Designing a minibinder against an isochorismatase-like protein

The target is an isochorismatase-like domain-containing protein, possibly just one domain of it, and the binder has 63 residues.

Target sequence: MAQIIKNAALLVMDMQAGILRNLPDATSLINNTVKAITTARDNKIPIIYVVVGFRSNMPEISNNNKAFTASKERFANVDMNEFMKIETALAPQPNDITVVKRRFSAFTGSDLEVILRAKNIQQVVLTGISTSGVVLSTVREAADKDYQIAVLSDCCADTDDEVHRVLCTKIFPRQADVITVDEWKNTINQ

Starting binder: GFTRSELERMRRIAEKRGSAELERLYRIIRDDGSHDALRRFLRIALRLGDEDVYELRRAMTEF

The two are predicted to dock like this:
């Protein structure tokens, strides 16, 4: 009896030049994320790149929002196109989907869910930076929207290793499968 | 470029630690906007366990 195949999408979140260039060492994160992307391509799993960015004068940033209000000074002096450029090592292809997000969650204020529903996606596989930022908010929102969730823990990073460990071991497992990229690859290749 | 707040935080970290290498890197970051110098600065400050570098990194990476 043929098993119904779960429709997954790999989300590669905030892996953009404006963010990664500020990490002391992004090598392991990038290399593991390349493994995830390669695995997705080899298995015809859609890849969605998610980048954060704002229009000129940043009409999307609310003075009510503590974190993003604090970011306005930073963005005033930034070439937004360069800030939003996906890390070259991740080798985005012309036909790959890019979603622009305006808050921590990949869903809030973006067309991510339009794309996921159009492709009948039932599982999101999450990678990106930071674990306590885009990953956490997207896990919470995806769960509340009834998606199955995997978090590739070695394809996520945080400025605080303890925060990353606590989220991956204590928080995310309530709503997601938390696995390494190699474990994910093995699951797909059963 | 880097914001005034970011540069001031880097300056305070270098001063607090009394590290000639952090001071040198801070000046390169301030004067040239070098992200290579920033990465080296962050690596050294993190190895020293500096709490202020934590907030600096978060402001630059969490969106």
């Amino acid at each position: 009896m043929a098993q119904i195949i779960k429709n997954a999408a790999l989300l590669v979140m905030d892996m953009q030049a404006g963010i990664l260039r500020n990490l002391p060492d992004a090598t392991s994160l990038i290399n593991n994320t390349v493994k995830a992307i390669t695995t997705a391509r080899d298995n015809k799993i859609p890849i969605i790149y998610v980048v954060v960015g704002f229009r000129s004068n940043m009409p999307e940033i609310s003075n009510n929002n503590k974190a993003f209000t604090a970011s306005k000074e930073r963005f005033a002096n930034v070439d937004m196109n360069e800030f939003m450029k996906i890390e070259t090592a991740l080798a985005p292809q012309p036909n790959d989907i890019t979603v622009v997000k305006r808050r921590f969650s990949a869903f809030t204020g973006s067309d991510l869910e339009v794309i996921l529903r159009a492709k009948n996606i039932q599982q999101v596989v999450l990678t990106g930076i930071s674990t306590s930022g885009v990953v956490l908010s997207t896990v919470r929102e995806a769960a509340d929207k009834d998606y199955q969730i995997a978090v590739l823990s070695d394809c996520c990073a945080d400025t605080d290793d303890e925060v990353h460990r606590v989220l991956c071991t204590k928080i995310f497992p309530r709503q997601a499968d938390v696995i390494t990229v190699d474990e994910w690859k093995n699951t797909i290749n059963q | 470029g880097f914001t005034r707040s970011e540069l001031e935080r880097m300056r305070r970290i270098a001063e607090k630690r009394g590290s000639a290498e952090l001071e040198r890197l801070y000046r390169i970051i301030r004067d040239d906007g070098s992200h290579d110098a920033l990465r080296r600065f962050l690596r050294i400050a993190l190895r020293l366990g500096d709490e202020d570098v934590y907030e600096l990194r978060r402001a630059m990476t969490e969106f």

The site includes the target's stretch from Ile19 to Pro24, a helix carrying Glu73 and Arg74, and a loop at Thr159 and Asp160. The binder's tail reaches a hydrophobic cluster of target residues Ile19, Val52, Phe75 and Phe83.

Structures and outcomes are computed rather than measured, with each effect drawn from a comparison of predicted interfaces. Every variant mutates the best binder so far, the incumbent, and is judged against it.

1. Binder His35, in helix 3, hydrogen-bonds to target Arg21 and Asn22, so what does H35Y do? Predicted affinity holds about steady, and the starting design remains the incumbent. Tyr35 still bonds to Arg21 and rests against it, which may be enough to offset losing the Asn22 bond and binder Leu46's contact with target Pro24.

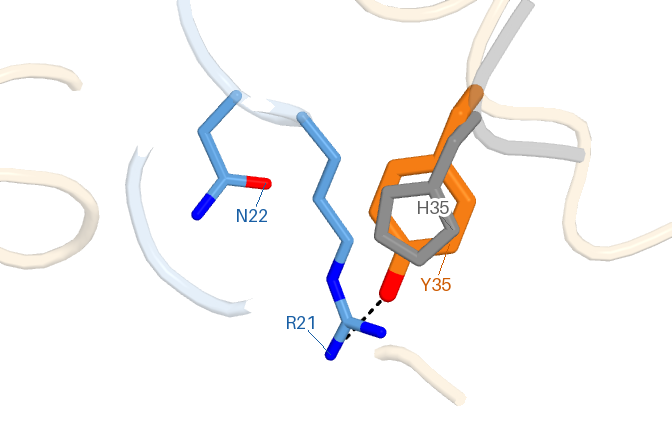
H35Y is shown with the old side chain in gray, the new one in orange, and target Arg21 and Asn22 in blue. Throughout, dashed lines are the polar contacts of just the one model drawn; a bond that most other predictions lack is treated as absent in the text.

2. What happens when T3R and M60S replace binder Thr3, which touches target Glu73 and Arg74, and binder Met60, which touches Asn22 and Arg74? The pair is predicted to destabilize the complex and is dropped. The variant's pose is too uncertain to read contacts from. Charge repulsion near Arg74 and lost methionine packing are both plausible, but neither mutation can be singled out.

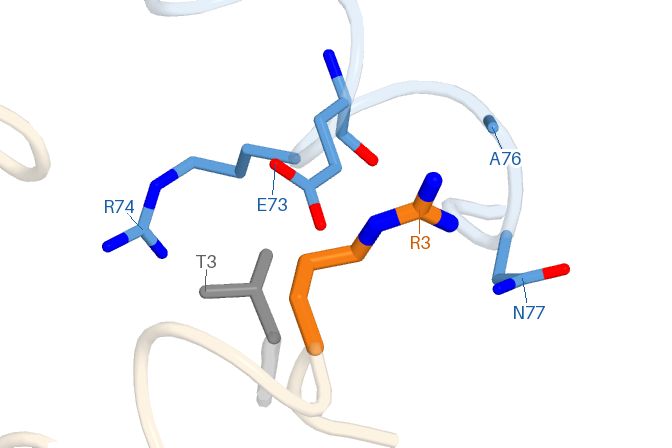
T3R is shown with target Glu73, Arg74, Ala76 and Asn77.

3. How does H35L fare, putting leucine where the binder's histidine bonds to target Arg21 and Asn22? It brings a predicted loss and is set aside. No reliable pose emerges, but histidine and tyrosine both offer a flat ring and a hydrogen-bonding group, and leucine may suffer for having neither.

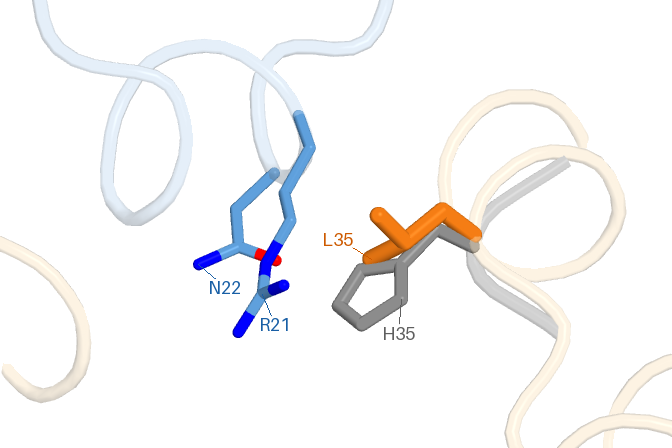
H35L is laid onto the earlier design's pose beside target Arg21 and Asn22.

4. Binder Tyr54, in helix 4, lies against target Thr159 and Asp160. What follows from shrinking it with Y54V? The prediction hardly moves, so the incumbent stays. Val54 only grazes Thr159, while binder Phe63 picks up a contact with target Arg74. The tyrosine's packing apparently contributes little.

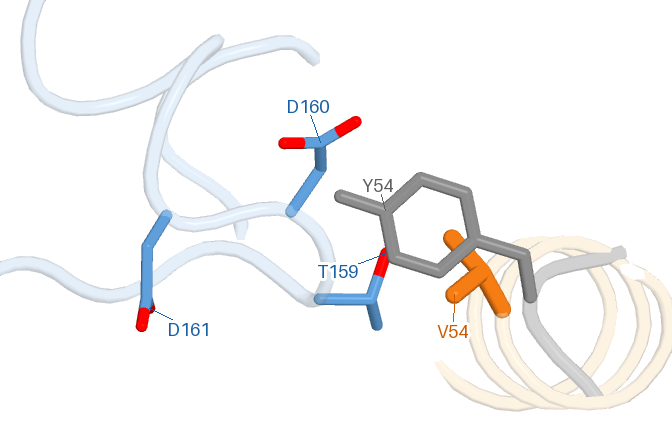
Y54V appears with target Thr159, Asp160 and Asp161.

5. Binder Arg57, also in helix 4, rests on target Pro24 and Thr159 and hydrogen-bonds to the Thr159 backbone. What does R57M do? Predicted affinity rises sharply, and this variant becomes the incumbent. Met57 keeps both packing partners without the hydrogen bond, and binder Thr61 gains contact with target Asn22. A flexible nonpolar chain probably suits the proline ring and threonine methyl group, while avoiding the cost of partly burying a charge.

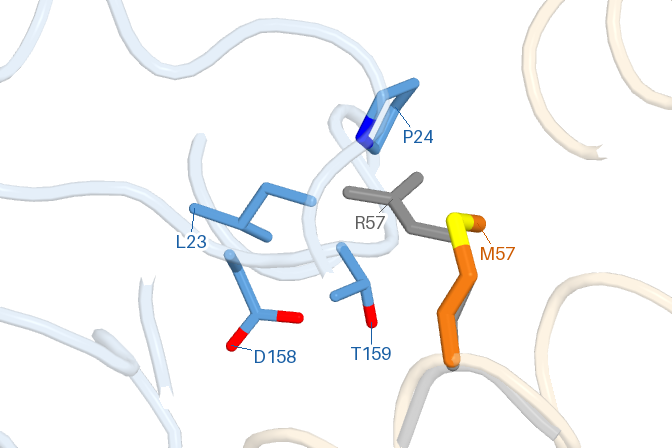
R57M is shown among target Leu23, Pro24, Asp158 and Thr159.

6. What about M60L, where the binder's helix 4 methionine touches target Asn22 and Arg74 and bonds to Asn22 through its own backbone? The result is a predicted tie, and Met60 is retained. Leucine preserves both interactions with Asn22 but no longer reaches Arg74, suggesting that this contact is dispensable.

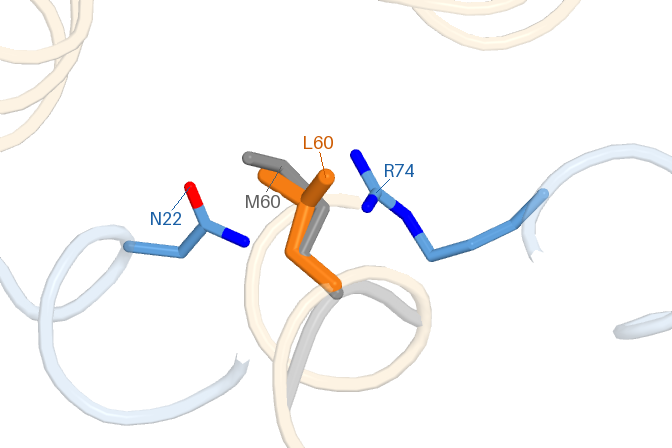
M60L is drawn beside target Asn22 and Arg74.

7. The binder's terminal Phe63 sits among target Ile19, Val52, Arg74, Phe75 and Phe83, its backbone bonded to Lys101. Does adding a hydroxyl with F63Y matter? Predicted affinity is essentially unchanged, and so the incumbent stands. Tyr63 keeps the hydrophobic neighbors and the Lys101 bond, and now meets Arg74 through a hydrogen bond. The shared aromatic ring likely does most of the work.

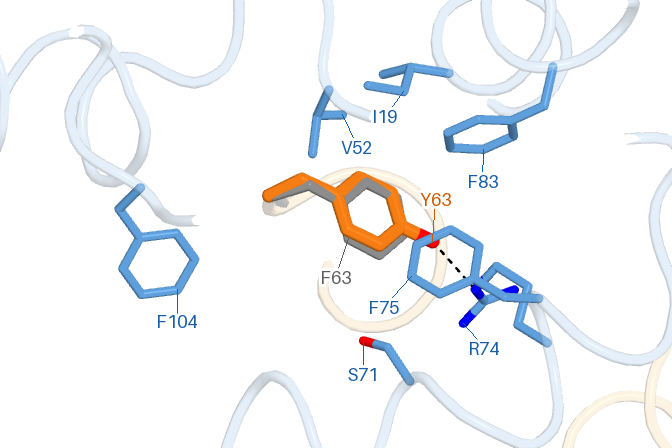
F63Y is shown with target Ile19, Val52, Arg74, Phe75 and Phe83.

8. What if F63Q puts an amide in place of that ring, among the same target residues? A large predicted loss follows, and Phe63 stays. Gln63 still reaches the hydrophobic cluster and Lys101, but binder Glu62 loses its hydrogen bond to target Ser132 and its contact with Gly133. A polar amide is probably costly to strip of water here, however similar its neighbors look.

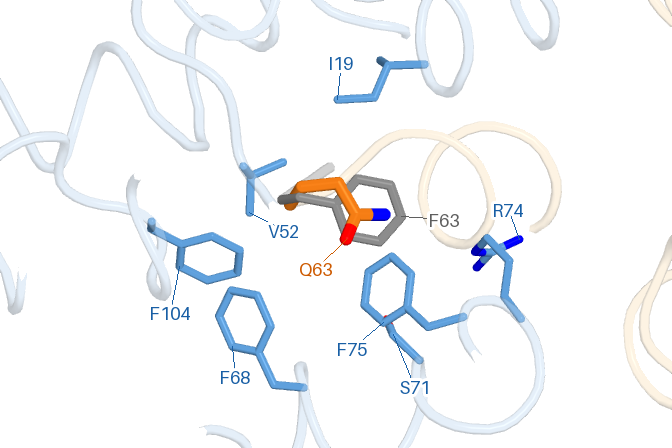
F63Q appears with target Ile19, Val52, Phe68, Phe75 and Phe104.

9. In the incumbent, Arg39 of binder helix 3 simply leans on target Pro24. How does R39Q compare? It is predicted to stabilize the complex and is carried forward. Gln39 keeps the Pro24 contact and hydrogen-bonds to the target backbone at Arg21 and Leu23. The shorter, neutral amide seems well placed to pair with this stretch of main chain.

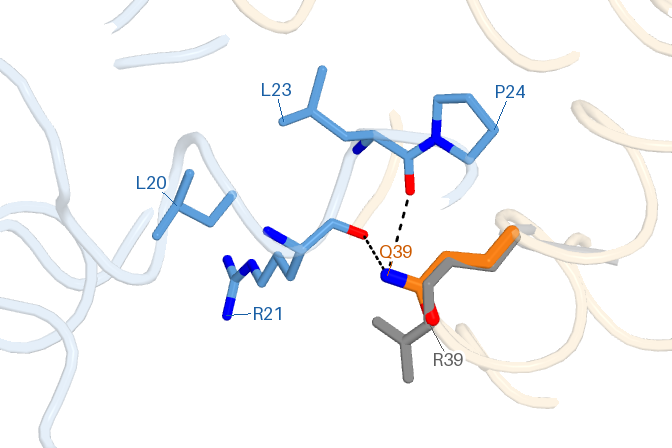
R39Q is drawn with target Leu20, Arg21, Leu23 and Pro24.

10. Binder Arg58, in helix 4, only brushes target Thr159, so what comes of R58K? No appreciable change is predicted, and arginine is kept. Lysine makes the same glancing contact with the same charge, which likely leaves the target little to distinguish.

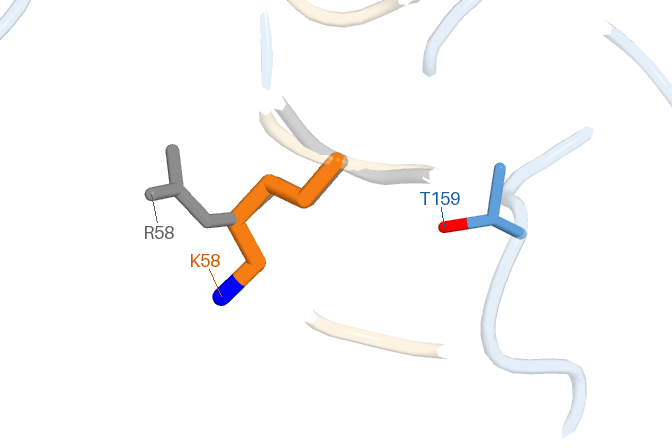
R58K is shown next to target Thr159.

11. Binder Ser5, in helix 1, has no consistent partner, while His35 now rests on target Arg21 and bonds to Asn22. What do S5T and H35Y do together? They yield a predicted gain, and both enter the incumbent. Thr5 hydrogen-bonds to target Glu73, and Tyr35 both bonds to Arg21 and lies against it. Binder Thr3 also gains target Asn77, while Gln39 loses its bond to target Leu23. The earlier tie for H35Y hints at a role for Thr5, but that was a different background, so the credit belongs to the pair.

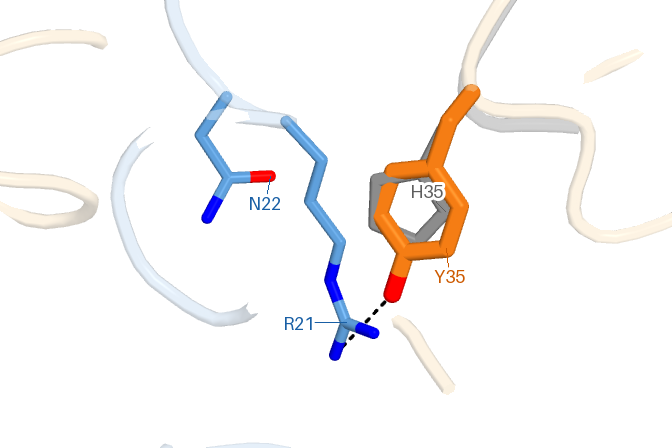
H35Y is drawn with target Arg21 and Asn22.

12. Binder Gln39 still bonds to the backbone of target Arg21. What is the effect of Q39D? Predicted affinity falls steeply, and the mutation is discarded. Asp39 touches target Pro24 but loses the bond, plausibly because a carboxylate cannot donate a hydrogen to a backbone carbonyl. Binder Leu46 also leaves Pro24, and binder Gly1 loses a backbone bond to target Asn77.

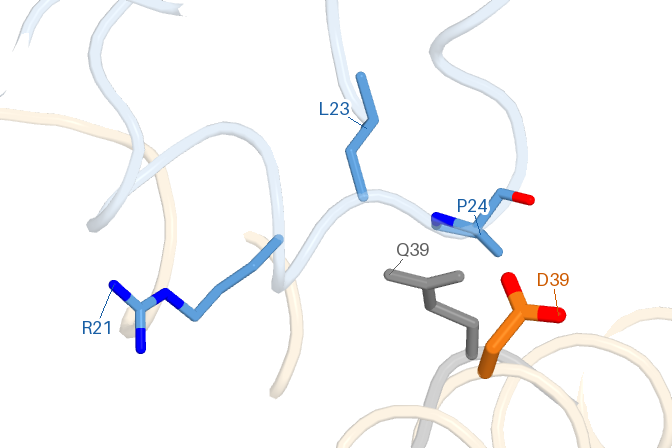
Q39D appears beside target Arg21, Leu23 and Pro24.

13. And Q39M, which puts a nonpolar chain where glutamine bonds to the target's Arg21 backbone? It is expected to hurt badly, so Gln39 remains. Met39 spreads over target Asn22, Leu23 and Pro24, and binder Met60 regains target Arg74, but the Arg21 bond and the link from binder Gly1 to target Asn77 disappear. Extra packing apparently cannot replace a well-placed hydrogen bond here.

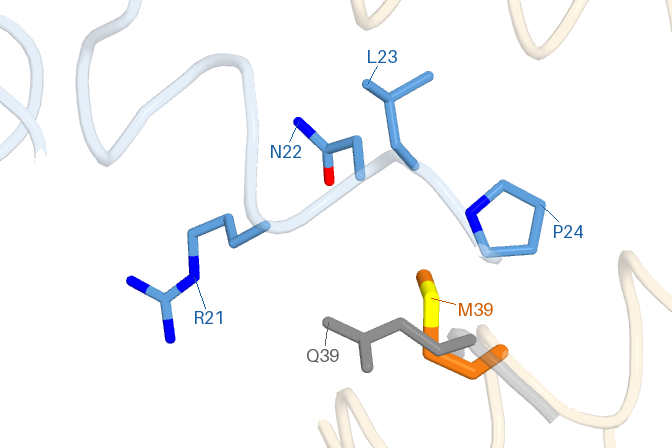
Q39M is shown with target Arg21, Asn22, Leu23 and Pro24.

14. What results from combining R58Q, at the binder's glancing contact with target Thr159, and F63I, within the target's hydrophobic cluster? The pair is predicted to destabilize the complex greatly and is not kept. Gln58 still just skims Thr159, while Ile63 keeps the cluster and trades target Ser71 for Phe68 and Arg74. The backbone of binder Met60 gains a bond to Arg74, but binder Thr3, Thr5 and Glu6 lose their respective links to target Asn77, Glu73 and Arg74. A branched chain in place of the ring may shift how the binder sits, though neither mutation is tested alone.

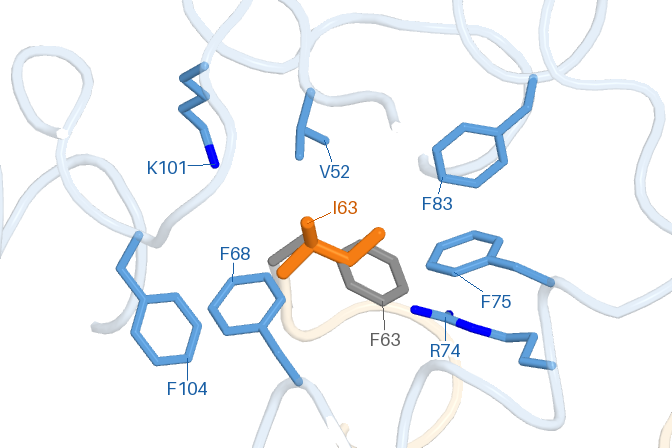
F63I is drawn among target Val52, Phe68, Arg74, Phe75 and Phe83.

15. Binder Arg4, in helix 1, grazes target Glu73, and binder Glu23, in helix 2, has no lasting target contact. How do R4P and E23A fare together? They come out about level in predicted affinity, and neither is adopted. Pro4 settles against Glu73 and Ala23 stays free of the interface, so both positions seem peripheral.

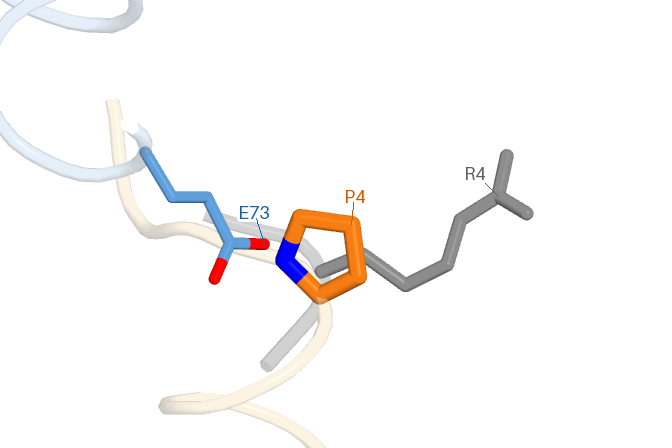
R4P, from the double mutant, is shown beside target Glu73.

16. What does R4P do alone, replacing the same light touch on target Glu73? It is expected neither to help nor to hurt, and the incumbent holds. Pro4 scarcely reaches Glu73 this time. Proline is often tolerated at the start of a helix, which may explain why it costs so little.

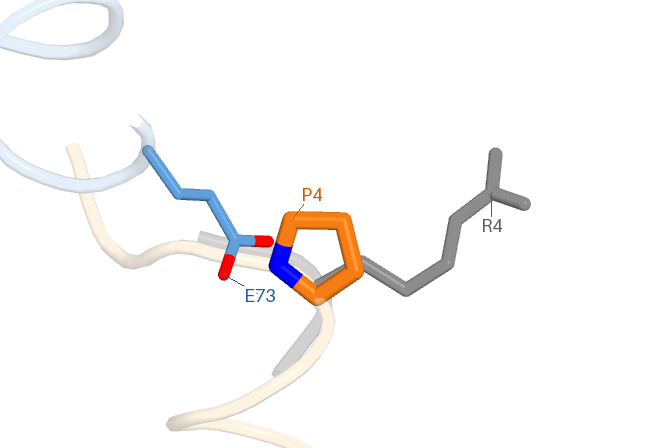
R4P alone is shown beside target Glu73.

The best design overall is variant 11, which carries S5T, H35Y, R39Q and R57M. It shows a large predicted gain over the start, and its interface is modelled with confidence.

Final binder: GFTRTELERMRRIAEKRGSAELERLYRIIRDDGSYDALQRFLRIALRLGDEDVYELMRAMTEF

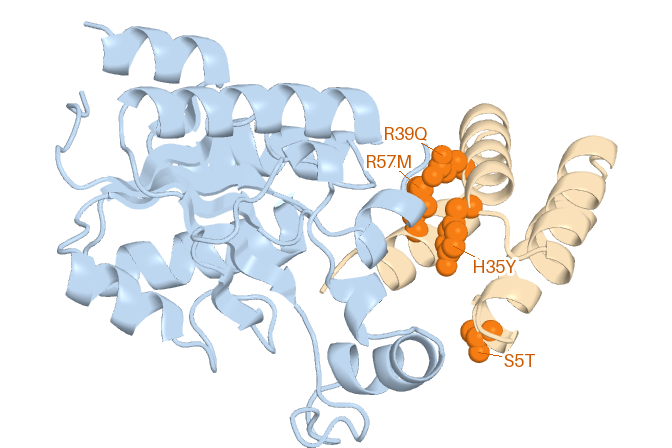
The final complex shows the target in pale blue and the binder in pale orange, with side chains that differ from the start as orange spheres.

What does this target want from a binder? The predictions favor an aromatic ring, phenylalanine or tyrosine, at binder position 63 among target Ile19, Val52, Phe75 and Phe83. They prefer methionine to arginine at 57, against target Pro24 and Thr159, and they favor glutamine at 39, bonded to the target's Arg21 backbone. Position 35 suits a ring that can hydrogen-bond, and tyrosine there is favored together with threonine at 5, which reaches target Glu73.

The final model also has a salt bridge from binder Glu6 to target Arg74 and a hydrogen bond from binder Glu62 to target Ser132, although neither glutamate is tested. Binder positions 4, 23, 54 and 58 tolerate at least some change, as does 60 with leucine. The predictions argue against glutamine at 63, aspartate or methionine at 39, leucine at 35, and the pairings of T3R with M60S and R58Q with F63I.